# Fitting a nanobody to a bacterial four-helix bundle

The binder covers a patch near the N-terminus of a bacterial four helix bundle protein. This surface runs from a loop at G4 through charged K6 and D7 and hydrophobic L8 and I9 to Q12 and K13, with M108 and L112 alongside.

Target sequence: MQGGYKDLIVWQKAKGFCVNIYKLTELFPDSEKFGLISQLRRASVSIPSNIAEGSKRNTTKDQKQFYAIAYGSGAEIETQLEISKELFSSLRLNIENLENDLVEIMKMLNKLRTTN

Starting nanobody: QVQLVESGGSLVQPGGSLRLSCAASGRTSSIYAMGWFRQAPGKEREFVAAIIWISGYTNYADSAKGRFTLSRDNTKNTVYLQMNSLKPDDTAVYYCAALGRGLRISDADSADYWGQGTQVTVSS

Predicted structure:
């Protein structure tokens, strides 16, 4: 197999999304350093990390467990971005762009975790 | 929509070099990755090389490694395939693809858009 997990489109998109969450949260107020900033960054790192770990597992059942963890982290971020839009209205367009990227990632993860 | 236009295909002798270009137009901000596939007569379309636009990650088919180099120009929305040490087995129609769906960037099923193709012929 060429490229391993780096050849996976969903892994590449999730990694790019994670970088963009770090960039977005640089614009959040310092009062959120241990709140939304920390929570968003942790959850966003979890997506590509669990995709990569799932791709290394030998059984479909094991792979799906990691893809499900990645999917759950995506759902967590969906909620946190909705909250962030209400708290930081000046960043609404930035946040909506990331929400659109996340929709694509979540569709791909749903396929991987449900197979068939 | 995205339109892809390939150019640079021609007849060359074995051992020669060619550079293929693929220019993207239309809604190019939606392009996630671009790559090259090829199809020889009587064979299925096969992966050659692809690049992820934002990260620069590249993947090459085994038949291309060490001989072909994929590069991009972000300002022109163009990818280039430099093909060196060409062999008769490289003879094919080369297709540019915009890739963003499916599972892997090396799969033809991941292509959202295809170009019309450019003919490369390696013959003495």
């Amino acid at each position: 197999m060429q490229g391993g997990y780096k050849d996976l489109i969903v892994w590449q998109k999730a990694k790019g999304f994670c970088v963009n969450i770090y960039k977005l949260t640089e614009l959040f107020p310092d009062s959120e350093k241990f709140g939304l900033i920390s929570q968003l960054r942790r959850a966003s790192v979890s997506i590509p990390s669990n995709i990569a770990e799932g791709s290394k597992r030998n059984t479909t059942k094991d792979q799906k467990q990691f893809y499900a963890i990645a999917y759950g982290s995506g759902a967590e971020i969906e909620t946190q971005l909705e909250i962030s839009k209400e708290l930081f209205s000046s960043l609404r367009l930035n946040i909506e762009n990331l929400e659109n990227d996340l929709v694509e990632i979540m569709k791909m993860l749903n396929k991987l975790r449900t197979t068939n | 929509q995205v339109q892809l236009v390939e150019s640079g295909g021609s007849l060359v002798q074995p051992g020669g070099s060619l550079r293929l270009s693929c220019a993207a137009s239309g809604r190019t901000s939606s392009i996630y990755a671009m790559g090259w596939f090829r199809q020889a007569p009587g064979k299925e379309r096969e992966f050659v090389a692809a690049i992820i636009w934002i990260s620069g990650y590249t993947n090459y088919a085994d038949s291309a490694k060490g001989r072909f180099t994929l590069s991009r120009d972000n300002t022109k929305n163009t990818v280039y395939l430099q093909m060196n040490s060409l062999k008769p087995d490289d003879t094919a129609v080369y297709y540019c693809a915009a890739l963003g769906r499916g599972l892997r960037i090396s799969d033809a099923d991941s292509a959202d858009y295809w170009g019309q193709g450019t003919q490369v012929t390696v013959s003495s």

All structures and binding effects here are computational predictions, not measurements. Residues are numbered sequentially along each chain, not by an antibody scheme. Mutations are always in the binder, and each variant is built on the baseline, the best design so far.

## The binder loops along target D7 to K13

Q: Rank G to R at position 100, with L to Y at 103, against the baseline: which binds more strongly?

A: The baseline is predicted to, by far. Binder G100 only grazes the target, while L103 rests on target L8 and L112 and forms a backbone hydrogen bond with I9. The variant has no reliable pose, so crowding by the larger side chains is only a guess.

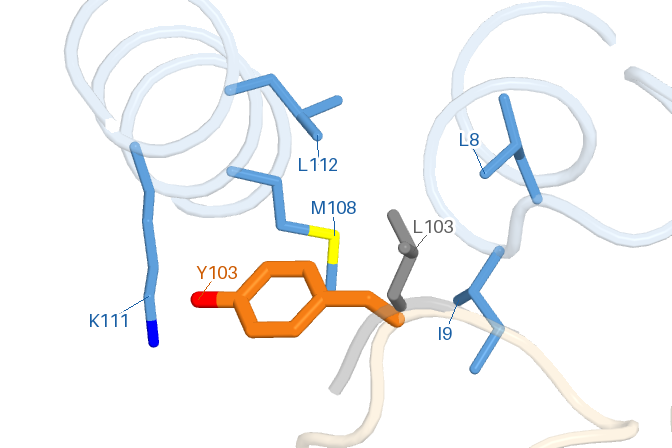
L to Y at 103 near target L8, I9 and L112, with the old side chain gray, the new one orange and target residues blue. Throughout, dashed lines are the polar contacts of just the one model drawn; the text counts only contacts that most of the models share.

Q: Is N to R at position 59, with G to P at 100, a gain or a loss?

A: A predicted loss. Binder N59 hydrogen-bonds to target D7. Arginine could in principle pair with that acid, but the variant's placement is too uncertain to tell.

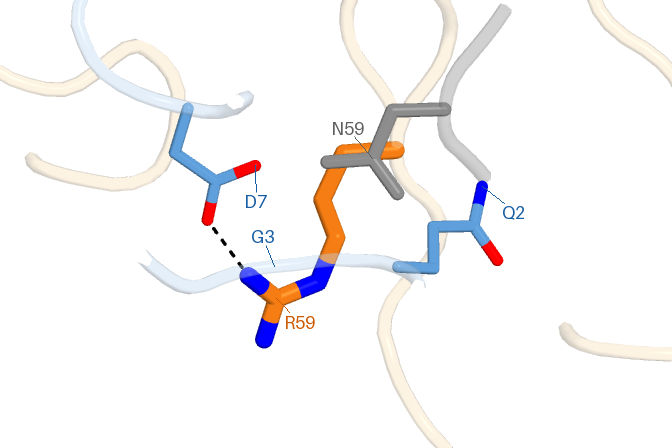
N to R at 59 near target Q2, G3 and D7.

Q: Would Y to N at position 32, with G to P at 100, outcompete the baseline?

A: Plausibly not; they are predicted to be evenly matched. Binder Y32 lies against target I9, Q12 and K13, whereas N32 keeps I9 and hydrogen-bonds to K13. P100 makes no lasting contact. New CDR2 contacts may offset the lost packing, and the baseline stays.

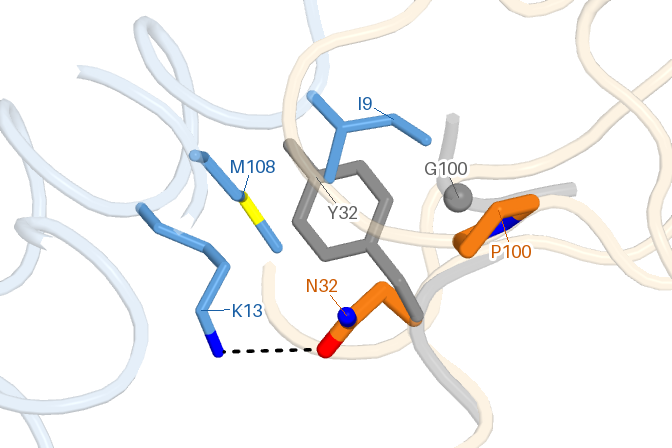
Y to N at 32 and G to P at 100 near target I9 and K13, with the old binder laid onto the new pose.

Q: Any binding penalty from L to V at position 103, with S to K at 106?

A: Yes, a predicted penalty. Valine shortens the side chain reaching target L8 and L112, and lysine replaces a small hydrogen-bond partner of target D7. Without a trustworthy pose, the cause remains open.

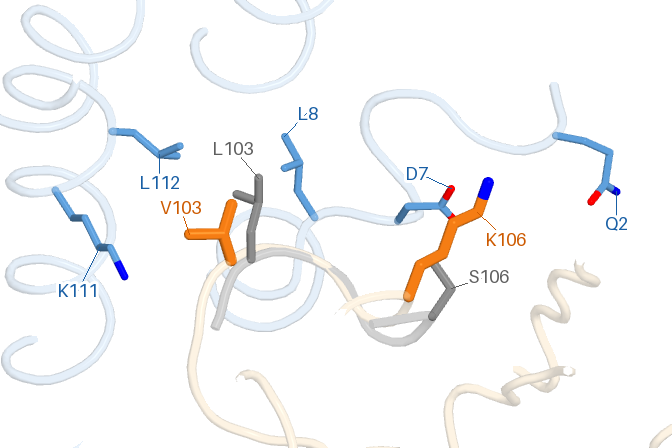
L to V at 103 and S to K at 106 near target D7, L8 and L112.

Q: Which ranks higher, the baseline or Y to D at position 32 with I to F at 52?

A: The variant is predicted to bind more strongly and becomes the baseline. Binder D32 trades the tyrosine's packing for a salt bridge with target K13, while F52 keeps target Q12 and adds I9. Both charge pairing and hydrophobic cover may help.

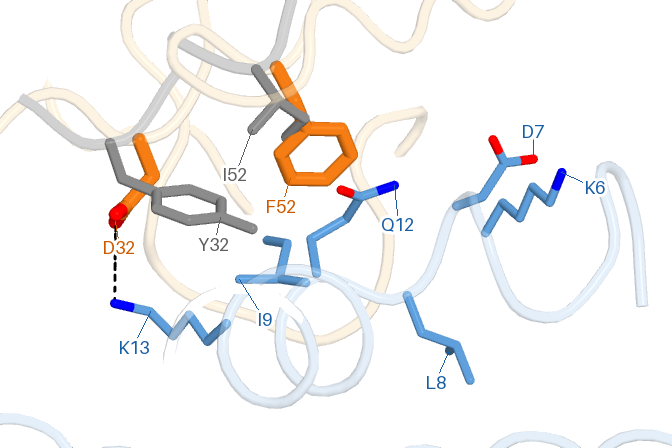
Y to D at 32 and I to F at 52 near target I9, Q12 and K13.

## CDR3 and CDR2 around target G4 to I9

Q: Does R to A at position 104 count as a gain or a loss?

A: A computed loss. Binder R104 hydrogen-bonds to the backbone of target G4 and leans on L8; alanine touches only target M1. The arginine's reach and hydrogen-bonding tip probably both matter.

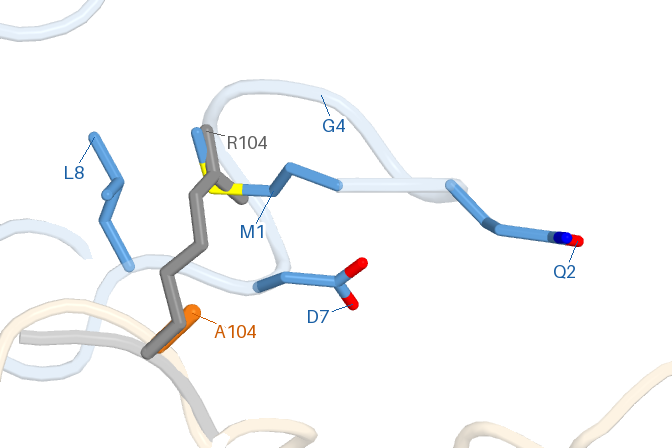
R to A at 104 near target M1, G4 and L8.

Q: Would L to F at position 99, with L to G at 103, beat the baseline for the target?

A: Yes, it is predicted to, and both mutations carry forward. Binder F99 reaches target I9, which L99 does not steadily touch. G103 gives up target L8 and L112 but keeps the backbone bond to I9. Binder D32 also meets I9, suggesting a snugger fit there.

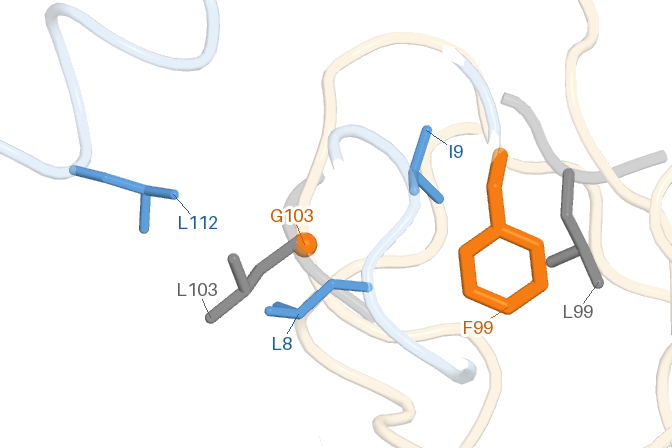
L to F at 99 and L to G at 103 near target L8, I9 and L112.

Q: Is there a penalty for F to L at position 52, with S to H at 106?

A: Yes, in the prediction. Binder L52 keeps target Q12 but loses D7 and I9. H106 hydrogen-bonds to target D7, which S106 only brushes here, yet that apparently does not compensate.

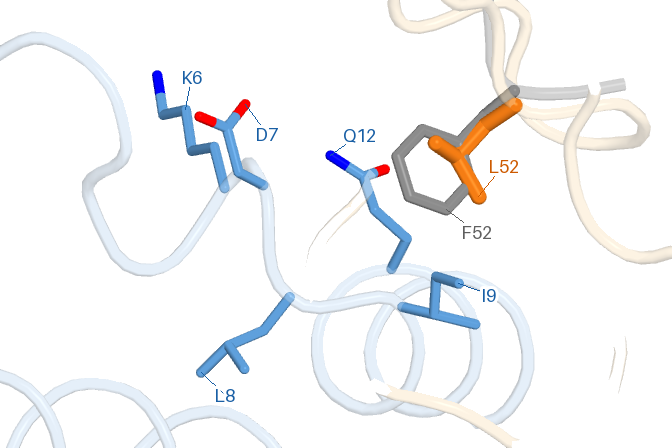
F to L at 52 near target D7, I9 and Q12.

Q: Rank F to L at position 99, with R to K at 104, against the baseline.

A: The baseline is expected to bind more strongly. Binder L99 scarcely reaches target I9. K104 keeps the positive charge and lies along target D7 and L8, but lacks the bond to G4. Either loss could be responsible.

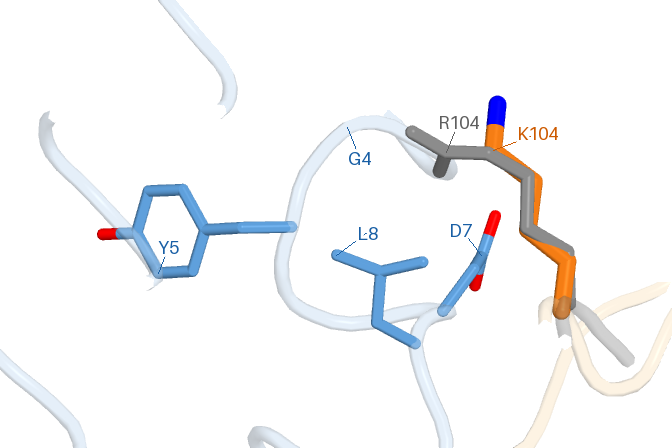
R to K at 104 near target G4, D7 and L8.

Q: Gain or loss: R to V at both positions 101 and 104?

A: A large predicted loss. Binder R101 hardly meets the target, whereas V101 contacts target I9, V10, K13 and E104 in an altered pose. V104 touches target D7 but loses G4 and L8. Extra contacts need not mean a better fit.

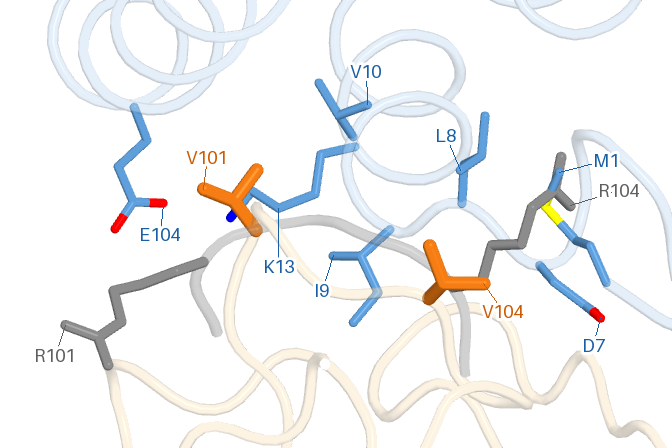
R to V at 101 and 104 near target D7, I9 and V10, with the old binder laid onto the new pose.

Q: Would N to K at position 59, with G to E at 103, outcompete the baseline?

A: No, it is predicted to lose. Binder K59 turns a hydrogen bond with target D7 into a salt bridge, and E103 keeps the backbone bond to target I9. However, binder D32 slips off I9 and Y57 off target Q12. An acid may also suit the hydrophobic surroundings of 103 poorly.

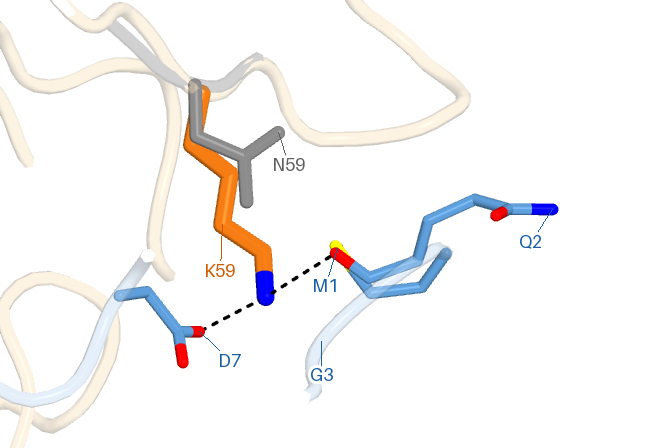
N to K at 59 near target M1 and D7.

## The contacts around target I9, Q12 and K13

Q: Any binding penalty from F to I at position 52?

A: None; it brings a predicted bonus and sets the new baseline. The restored isoleucine drops target D7 but holds I9 and Q12. Binder A33 now meets I9, and S106 bonds to D7. Isoleucine's compact shape may let its neighbours settle while still covering I9, which leucine misses.

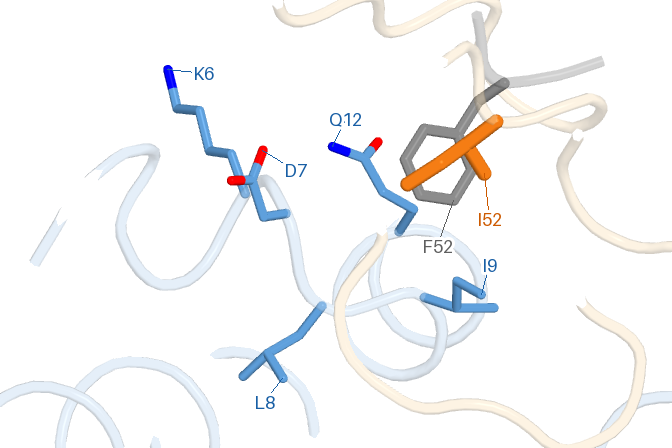
F to I at 52 near target D7, I9 and Q12.

Q: Which binds more strongly, the baseline or D to G at position 32 with G to F at 103?

A: The baseline, by a wide predicted margin. Binder G32 forfeits target I9 and the K13 salt bridge. F103 gains target K111 and L112, but binder R104 loses target M1 and D7. The missing charge, the added bulk or both could be to blame.

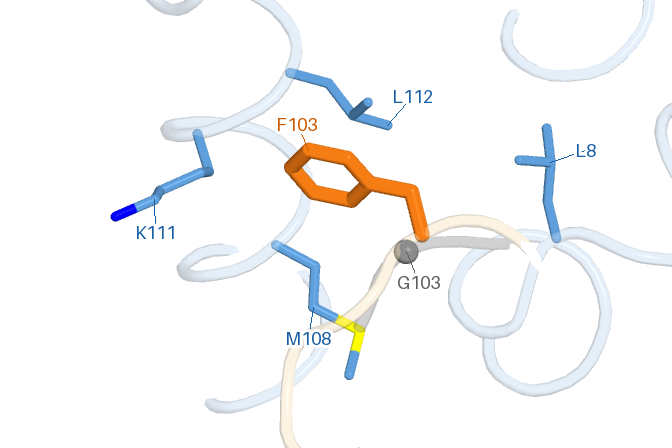
G to F at 103 near target K111 and L112.

Q: Would you call W to F at position 53, with I to V at 54, a gain or a loss?

A: A predicted gain, and the baseline takes both. Neither aromatic at 53 holds the target steadily. Binder V54 keeps target Q12 and adds K13, perhaps by nestling closer, though neither mutation is tested alone.

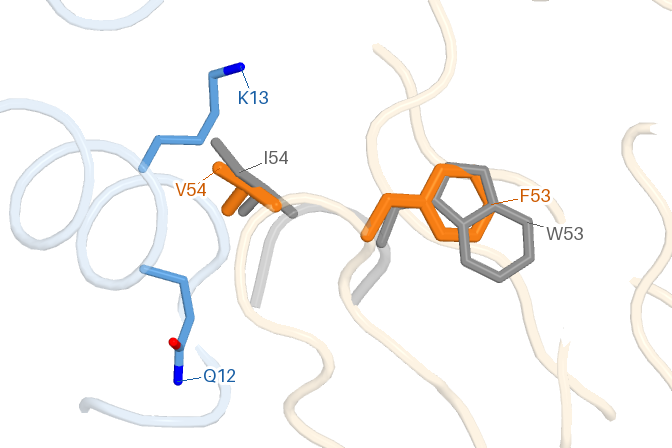
W to F at 53 and I to V at 54 near target Q12 and K13.

## CDR3 beside target D7 and L8

Q: Would G to A at position 103, with R to W at 104, displace the baseline from the target?

A: No, it is expected to lose heavily. Binder A103 keeps the backbone bond to target I9. W104 spreads across target G4, Y5, D7, L8 and S55 but lacks arginine's bonds to the G3 and G4 backbone, which packing apparently cannot replace.

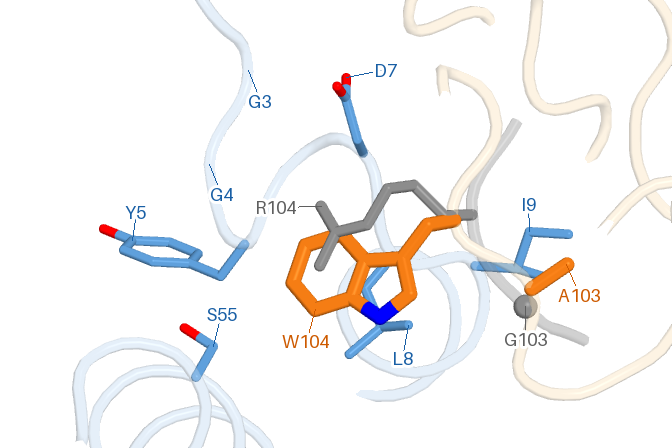
G to A at 103 and R to W at 104 near target G4, D7, L8 and I9.

Q: Is there a binding cost to R to G at position 101, with S to D at 110?

A: None is predicted, and no bonus either, so the baseline stays. Binder position 101 only skims the target before and after, and 110 makes no lasting contact, which probably explains the tie.

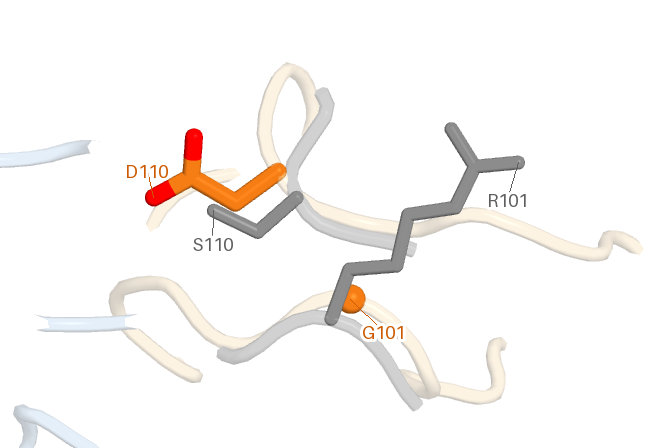
R to G at 101 and S to D at 110, with no target residue close enough to draw.

Q: Rank I to L at position 105 against the baseline.

A: The baseline is predicted to bind more strongly. Both side chains lie against target D7 and I9, and both residues bond to the D7 backbone. The variant adds hydrogen bonds to D7 through binder 105 and 106 but loses that of Y57, so the contacts give no clear explanation.

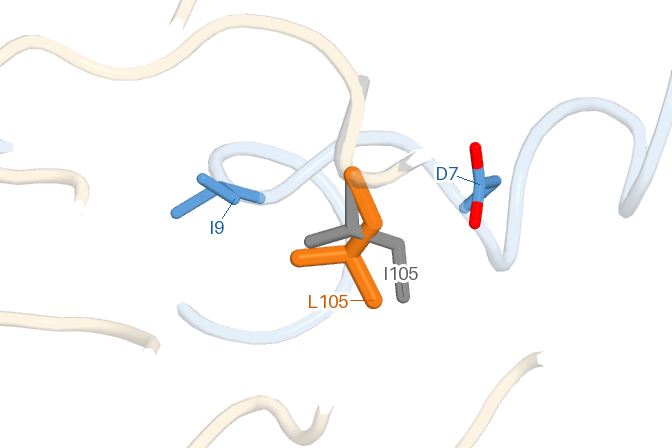
I to L at 105 near target D7 and I9.

## What this target wants from a binder

The best design carries D32, F53, V54, F99 and G103, with I52 restored. Its modelled interface is confident, and it is predicted to bind far better than the start.

Final nanobody: QVQLVESGGSLVQPGGSLRLSCAASGRTSSIDAMGWFRQAPGKEREFVAAIIFVSGYTNYADSAKGRFTLSRDNTKNTVYLQMNSLKPDDTAVYYCAAFGRGGRISDADSADYWGQGTQVTVSS

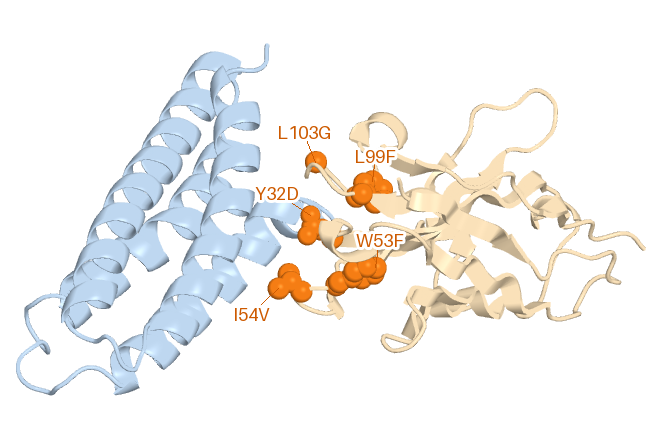
The final complex, with the target pale blue, the binder pale orange and side chains that differ from the start as orange spheres.

The predictions favor a CDR3 whose backbone pairs with target I9 and D7 through binder positions 103 and 105. They favor hydrophobic cover for I9 from binder A33, I52, F99 and I105, and neutral hydrogen-bond partners for D7 in Y57, N59 and S106. Target K13 suits an acid at 32, while Q12 meets compact V54 and polar S55. Position 104 calls for arginine, which reaches the target's G3 and G4 backbone.

The predictions argue against replacing R104, or using leucine at 105 or phenylalanine in place of isoleucine at 52. They also lean against larger residues in place of G103 and positive charges at 59 or 106, although those appear only in paired mutations.